# Reshaping a nanobody against a Synechococcus S1 motif protein

A phenylalanine closes the target sequence, and its ring lies among side chains from the nanobody's framework, CDR2 and CDR3. The target is an S1 motif domain-containing protein from an unclassified Synechococcus, possibly just one domain of it, and the site combines strands, loops and a short acidic helix.

Target sequence: MARKNRRKIRGTDGDDELIGTKKKNKLYGYDGDDVIDGGAGGKNKAWGGNGADTFVTRDSKGYLKIMDFEVGRDLIEFCGCASTRIEMRGDNAWILKGSTVKAVVVGVDESDLTMDFANGIIF

Starting nanobody: EVQLVESGGGLVQPGGSLTLSCAASGFTISTYALAWYRQAPGKKRELVAGISLRGSTYYADSVKGRFTISRDNAKNSVYLQMNSLRAEDTAVYYCAALGSGHGSSGNYKSYWGQGTLVTVSS

Predicted starting complex, target first:
């Protein structure tokens, strides 16, 4: 693994809040209902693990690549801005704010995702 | 002319059940994701349950196993079956038809009902 991929942030088997750094992070929620925020920047990878996890796509420089999104259980928080859309690229659902990528949901079809602009969540 | 109208709310004892209904008029629900939200006094409105266009369901952890969302596109309606009710389920419940941002020409307009009160009390 390259040095820049050693920024692993690990939760516990309980409910955790994981906040990334300005670097590229790998964020692991494990069990429990976790909140996973990629932080100030970087291209982050996130695994929610078991439980009802929330992936936060704040206005950061980077984005959050969600490796194990669980349809029907997990949530994505976004700004609720009307410029936000979901676009399929290959097998992955890409969440864009204008031209900026905010998240990539690996292996999930856009027709299984629902955008709630009023509450700023995707589920 | 576009409306979502909730019904079925009321006073119920802990452990009881209610069925909420939401009828749409002036538009067809078949192209919308549907959801139920609730708002208790002094709290933010929260998502309770959702059902996607393809039929995938979502439930908040606090209601999972007790509540069931369903849709009937032929009756232009969405339902929330609420079982094993608790005092913390007391809230105004709102039906919503959620607009989509999918693709370049997605429908972004969402519709909301006016709410139906559910009170769980001895």
């Amino acid at each position: 693994m390259a040095r820049k991929n050693r920024r692993k942030i690990r939760g516990t088997d309980g409910d955790d809040e994981l906040i990334g750094t300005k670097k590229k992070n790998k964020l692991y929620g494990y069990d429990g209902d976790d909140v996973i925020d990629g932080g100030a920047g970087g291209k982050n990878k996130a695994w929610g693990g078991n439980g009802a996890d929330t992936f936060v796509t704040r206005d950061s420089k980077g984005y959050l690549k969600i490796m194990d999104f669980e349809v029907g259980r997990d949530l994505i928080e976004f700004c609720g801005c009307a410029s936000t859309r979901i676009e399929m690229r290959g097998d992955n659902a890409w969440i864009l704010k204008g031209s900026t990528v905010k998240a990539v949901v690996v292996g999930v079809d856009e027709s299984d995702l629902t955008m709630d602009f009023a509450n700023g969540i995707i589920f | 002319e576009v409306q979502l109208v909730e019904s079925g709310g009321g006073l119920v004892q802990p452990g009881g059940s209610l069925t909420l209904s939401c009828a749409a008029s002036g538009f067809t629900i078949s192209t919308y994701a549907l959801a139920w939200y609730r708002q208790a006094p002094g709290k933010k409105r929260e998502l309770v349950a959702g059902i996607s266009l393809r039929g995938s369901t979502y439930y908040a952890d606090s209601v999972k196993g007790r509540f069931t969302i369903s849709r009937d596109n032929a009756k232009n309606s969405v339902y929330l079956q609420m079982n094993s009710l608790r005092a913390e389920d007391t809230a105004v419940y709102y039906c919503a038809a959620l607009g989509s941002g999918h693709g370049s020409s997605g429908n972004y307009k969402s519709y909301w009902g006016q709410g139906t009160l559910v009170t769980v009390s001895s």

All structures and binding effects described here come from a predictive model, and none has been measured at the bench. Numbering runs sequentially along each chain and follows no antibody scheme.

At the start, binder L47, Y58 and L98 surround that phenylalanine, target F123. CDR2 also meets target S111 and D112 in the helix, while CDR3 reaches target I86, E110 and F117. Each design makes one replacement in the parent, the best design so far, and is compared with it.

## CDR2 beside the helix and the terminal phenylalanine

S56F is predicted to be harmful. The parent's serine hydrogen bonds to target D112, whereas the phenylalanine design cannot be placed on the target with confidence. Trading a small hydroxyl-bearing side chain for a bulky ring probably deprives the carboxylate of a partner.

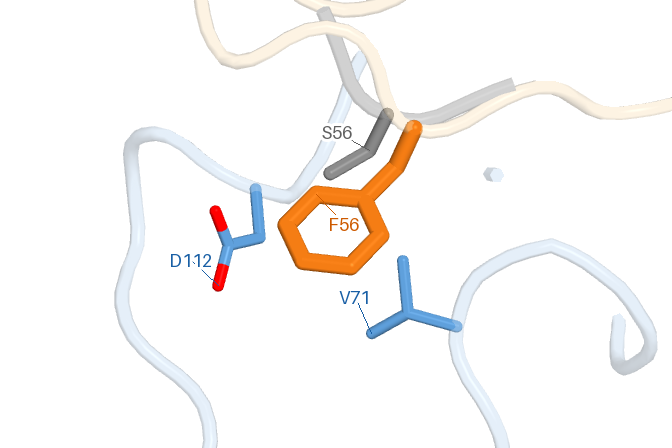
Binder S56F near target V71 and D112, with the old side chain in gray, the new one in orange and target residues in blue. The close-ups each come from a single predicted structure, whose polar contacts are dashed; the discussion ignores those that don't recur across predictions.

G50A gives a poorer predicted binder. The glycine only grazes target F123, and adding a methyl group leaves no reliable model of the complex. A faint contact need not mean that there is room to fill.

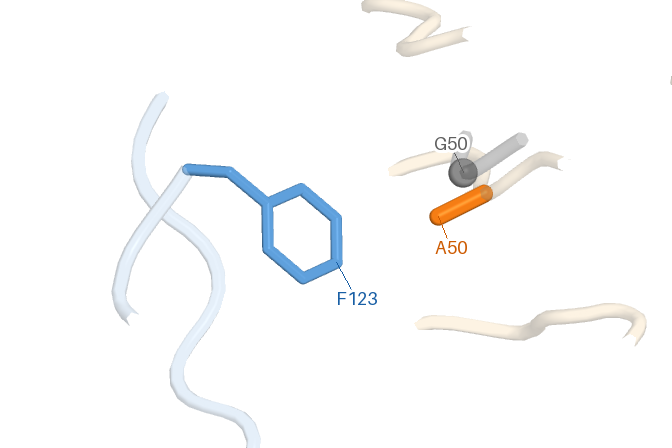
Binder G50A beside target F123.

G50L is predicted to be deleterious. Leucine usually suits an aromatic neighbor such as target F123, yet glycine's light touch again gives way to an uncertain binding arrangement. Matching hydrophobic character seems insufficient here.

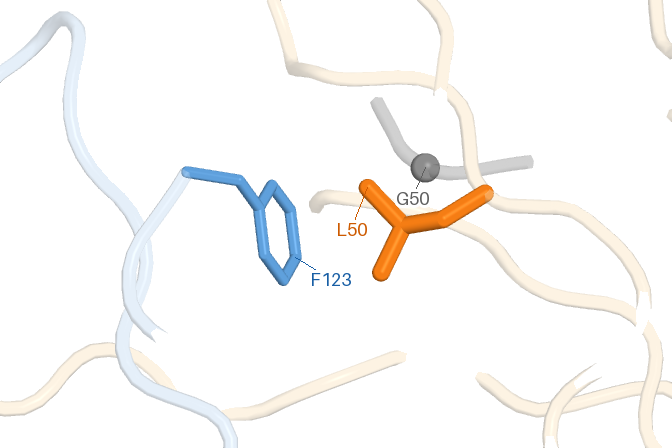
Binder G50L with target F123.

With G50R, the design is a far poorer predicted binder. A long, charged side chain replaces the glycine next to target F123, and no dependable pose emerges. Together, the three replacements suggest that this position needs either glycine's tiny size or its backbone freedom. The starting design remains the parent.

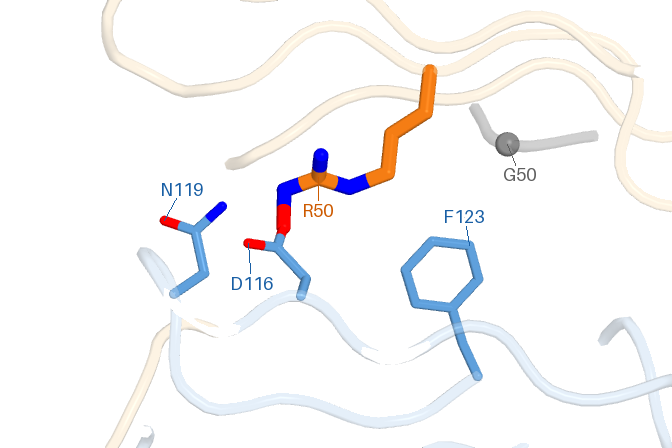
Binder G50R with target D116, N119 and F123.

## CDR3 along the target strands

G101E is predicted to be beneficial and becomes part of the parent. The glycine lightly brushes target R85, I86, M115 and F117, while glutamate brushes only R85. Elsewhere, binder Y108 gains packing against target R85 and a hydrogen bond to the I86 backbone, and binder D61 forms a salt bridge with target R73. Binder H102 loses its bond to the target L113 backbone.

Glutamate complements the charge of target R85, but no salt bridge appears between them. The benefit may therefore come from longer-range attraction or from the way the loop settles.

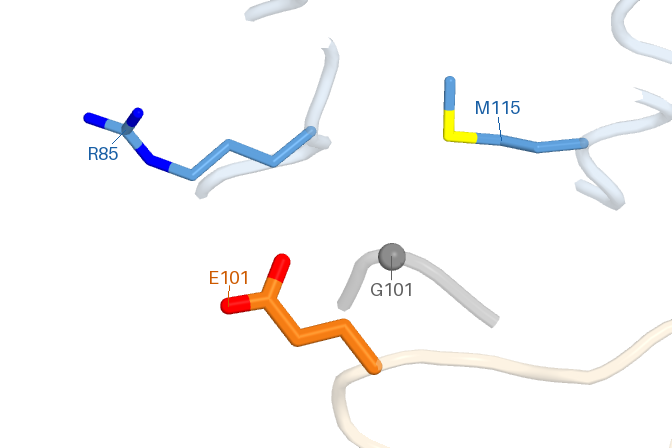
Binder G101E near target R85 and M115.

E101I yields a poorer predicted binder, so glutamate stays. A glancing contact with target R85 is exchanged for one with I86, and binder Y108 loses its hydrogen bond to the target I86 backbone. The uncharged, branched side chain apparently offers too little packing to compensate.

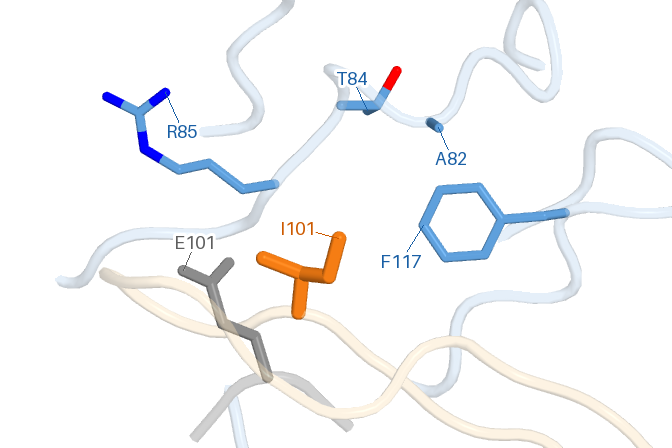
Binder E101I with target A82, T84, R85 and F117.

The replacement Y108P is predicted to be harmful. Tyrosine rests against target R85, M115 and F117 and bonds to the I86 backbone, but proline retains only the F117 contact. It lacks both the reach and the hydroxyl of tyrosine, which plausibly explains the loss.

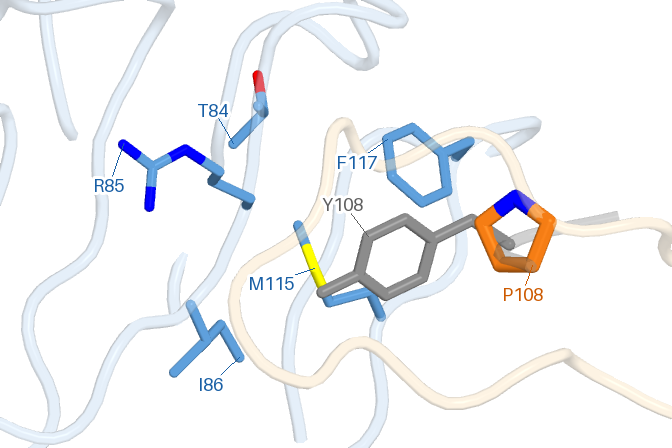
Binder Y108P with target T84, R85, I86, M115 and F117.

## CDR2 and CDR3 around the acidic helix

R54K, in CDR2, is predicted to be neutral, and the parent is kept. The arginine forms salt bridges with target D109 and D112 in the starting design, but in this parent it only packs against S111 and hydrogen bonds to it. Lysine scarcely reaches target S111, and the bonds from binder S56 to target D112 and from binder Y108 to target I86 disappear. The contacts do not explain why these losses cost so little.

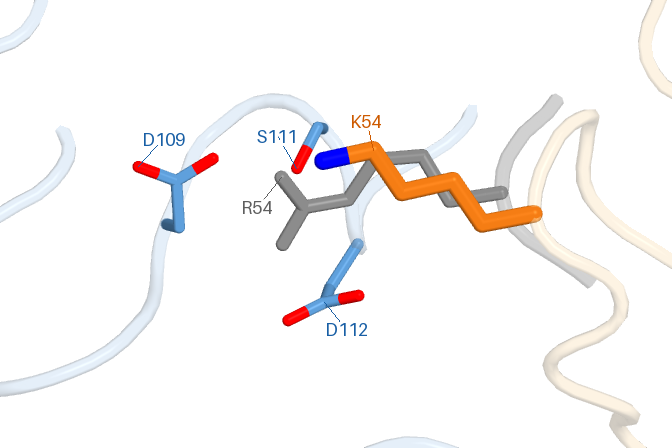
Binder R54K near target D109, S111 and D112.

In CDR3, H102K makes a poorer predicted binder. Histidine lies against target E110 and hydrogen bonds to the I86 backbone. Lysine keeps the E110 packing and adds a salt bridge there, but drops the backbone bond, while binder Y108 loses its hold on target R85 and I86. A new charge pair, which must compete with water, may not repay such losses.

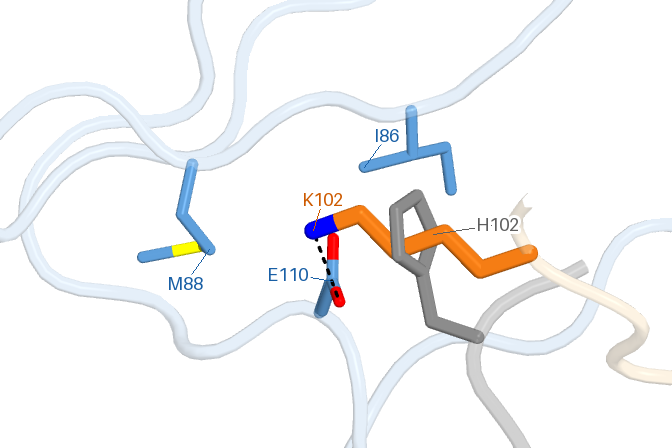
Binder H102K with target I86, M88 and E110.

G99W, in the same loop, is predicted to be deleterious. Despite its size, tryptophan merely skims target M115, as glycine does. Binder Y108 picks up target A82 but gives up its contacts with R85, I86 and M115, suggesting that the added bulk rearranges CDR3.

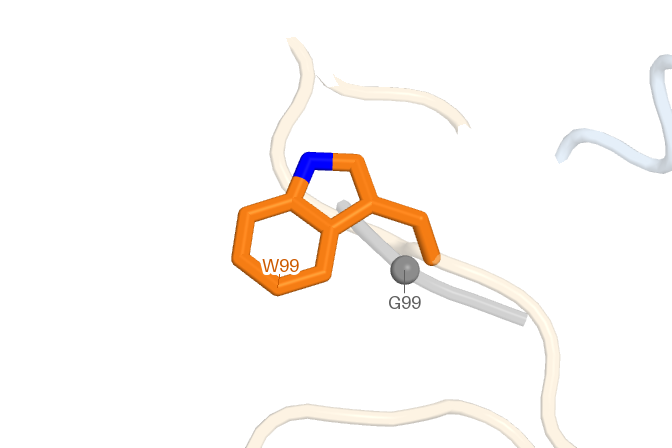
Binder G99W, with no target residue near enough to be drawn.

## CDR2 against a target loop

Y58R is predicted to be strongly harmful. The tyrosine lies across target G72, R73, L75 and F123, and with arginine the complex has no trustworthy pose. Losing the ring and bringing a positive charge near target R73 could both contribute.

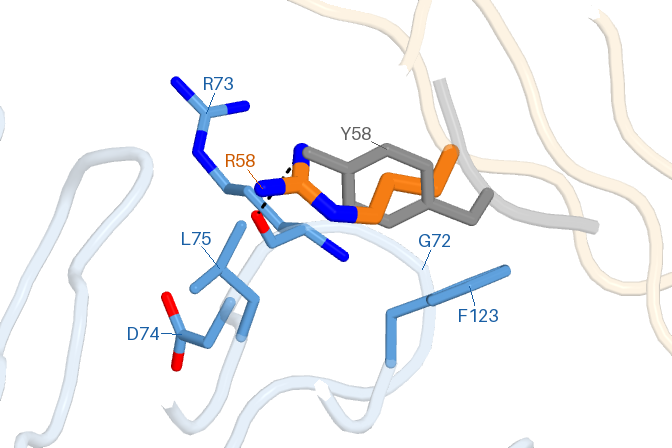
Binder Y58R with target G72, R73, D74, L75 and F123.

Next door, Y59E is predicted to be harmless but brings no gain, so it is not carried forward. The tyrosine's contact is a main-chain hydrogen bond with the target G72 backbone, which fades to a slight touch with glutamate. The ring itself has no evident target partner, which may explain the tolerance.

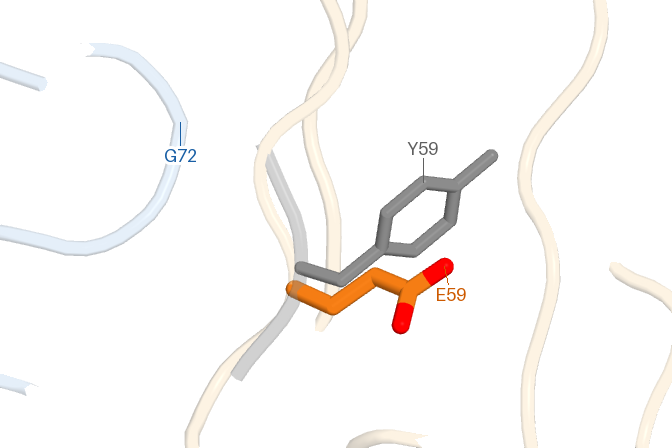
Binder Y59E beside target G72.

## The helix and its flanking backbone

R54S produces a better predicted binder, which becomes the parent. Arginine offers packing and a hydrogen bond at target S111. Serine also packs there, bonds to the S111 backbone through both its main chain and its hydroxyl, and adds a hydrogen bond to target D112. Binder S52 gains packing against target D112, although binder H102 loses its packing against target E110.

Since lysine makes no predicted difference here, a short polar side chain may let CDR2 fit the helix more closely than either long cation does. An acidic patch does not always call for a basic partner.

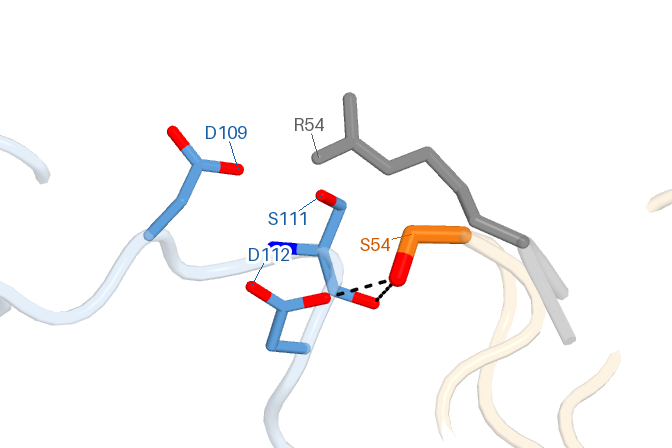
Binder R54S near target D109, S111 and D112.

S52D is predicted to be severely deleterious. This CDR2 serine bonds to the target S111 backbone and sits against D112, whereas the aspartate design finds no convincing placement. Aspartate cannot ordinarily donate a side-chain hydrogen bond, and its charge would probably repel target D112.

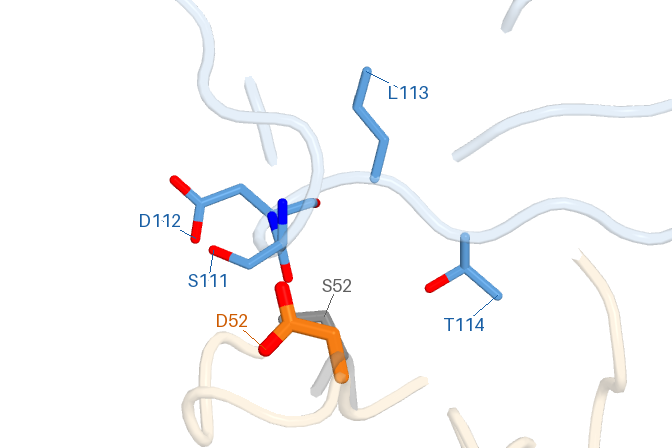
Binder S52D laid onto the parent's pose, with target S111, D112, L113 and T114.

H102Y is predicted to be helpful and is carried forward. In this parent, histidine makes only marginal contact with target E110. Tyrosine nestles against target I86, E110, L113 and M115 and hydrogen bonds to the backbones of L113 and M115. Binder G103 also gains a main-chain bond with target I86. The larger ring seems to fill a partly hydrophobic recess while its hydroxyl reaches the polar backbone groups there.

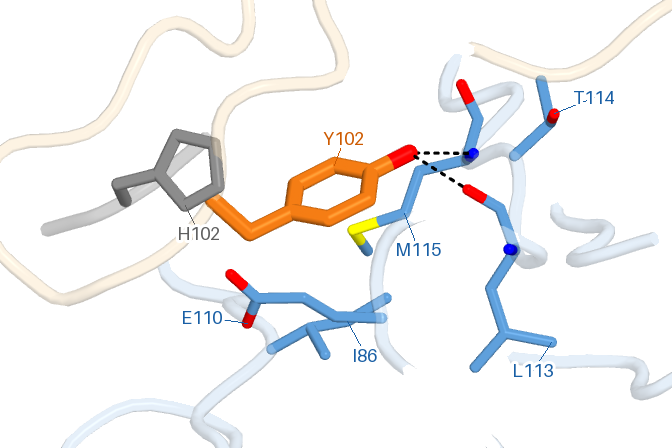
Binder H102Y with target I86, E110, L113, T114 and M115.

S52K gives a far poorer predicted binder. Lysine keeps serine's packing against target D112 and reaches F123, but loses the bond to the S111 backbone. Binder L53 and S54 each lose a bond to that backbone too, and binder Y37 stops packing against target D116.

New packing, of binder S54 with target D112 and binder W112 with target A118, does not make up for this. With both charges disfavored at position 52, serine's small size and hydroxyl are probably what count.

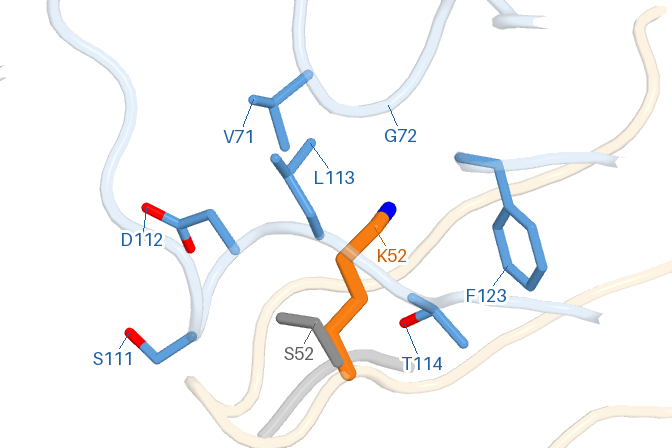
Binder S52K with target V71, G72, S111, D112, L113, T114 and F123.

## Aromatic contacts in CDR2 and CDR3

Y58H is predicted to be harmful. Histidine preserves tyrosine's packing against target G72, R73, L75 and F123 and adds a bond to the G72 backbone. Binder Y59 and Y102 gain bonds to the backbones of target G72 and E110 respectively, and binder D61 pairs with target R73.

However, binder L53 loses its main-chain bond with target S111, and binder Y102 loses packing against target I86 and L113. The contacts give no clear verdict, though the smaller ring may shift the nanobody at the expense of distant packing.

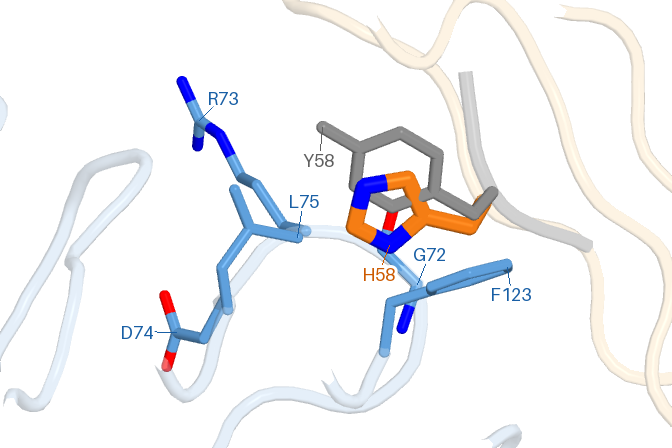
Binder Y58H with target G72, R73, D74, L75 and F123.

The Y102K design is a poorer predicted binder. Tyrosine's packing and its bonds to the target L113 and M115 backbones vanish, and lysine finds no stable partner. Binder D61 gains a salt bridge with target R73, but binder L53 and G103 lose their main-chain bonds to target S111 and I86. Lysine trails both histidine and tyrosine here, pointing to a preference for a ring that can hydrogen bond.

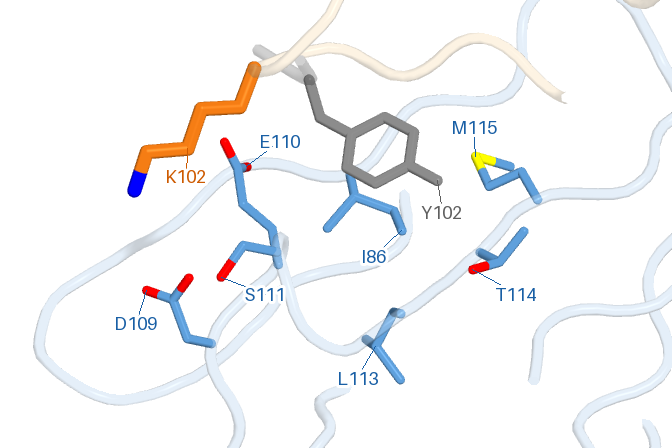
Binder Y102K with target I86, D109, E110, S111, L113, T114 and M115.

## The interface as a whole

The best design combines G101E, R54S and H102Y. It is a far better predicted binder than the starting nanobody, and its interface is modelled with confidence.

Final nanobody: EVQLVESGGGLVQPGGSLTLSCAASGFTISTYALAWYRQAPGKKRELVAGISLSGSTYYADSVKGRFTISRDNAKNSVYLQMNSLRAEDTAVYYCAALGSEYGSSGNYKSYWGQGTLVTVSS

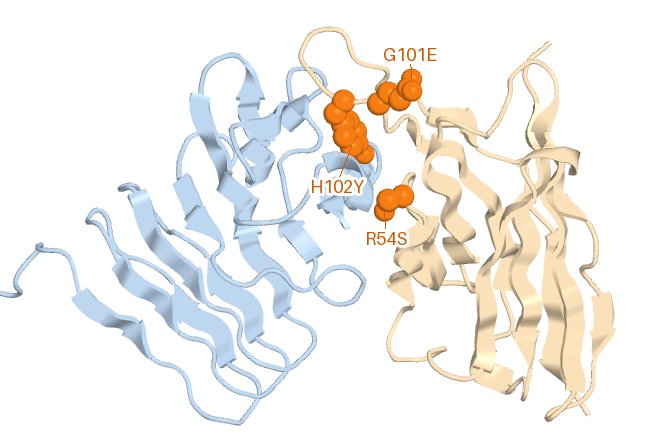
The final complex, with the target in pale blue, the binder in pale orange and the side chains that differ from the start as orange spheres.

Against this target, the predictions favor tyrosines at three binder positions. Y58 covers target G72, R73, L75 and F123, Y102 fits among target I86, E110, L113 and M115, and Y108 spans target R85, M115 and F117. They also favor small hydrogen-bonding side chains facing target S111 and D112, with serines at binder positions 52, 54 and 56, along with glycine at 50 and 99 and glutamate at 101. Binder A33, Y37, L47 and L98 supply further contacts, though no replacement tests them.

The predictions argue against adding bulk at binder positions 50, 56 or 99, placing either charge at 52, or exchanging the rings at 58 and 102 for long cations. Although the helix is acidic, the favored way to meet it is with close packing and hydrogen bonds, many of them to the target's backbone.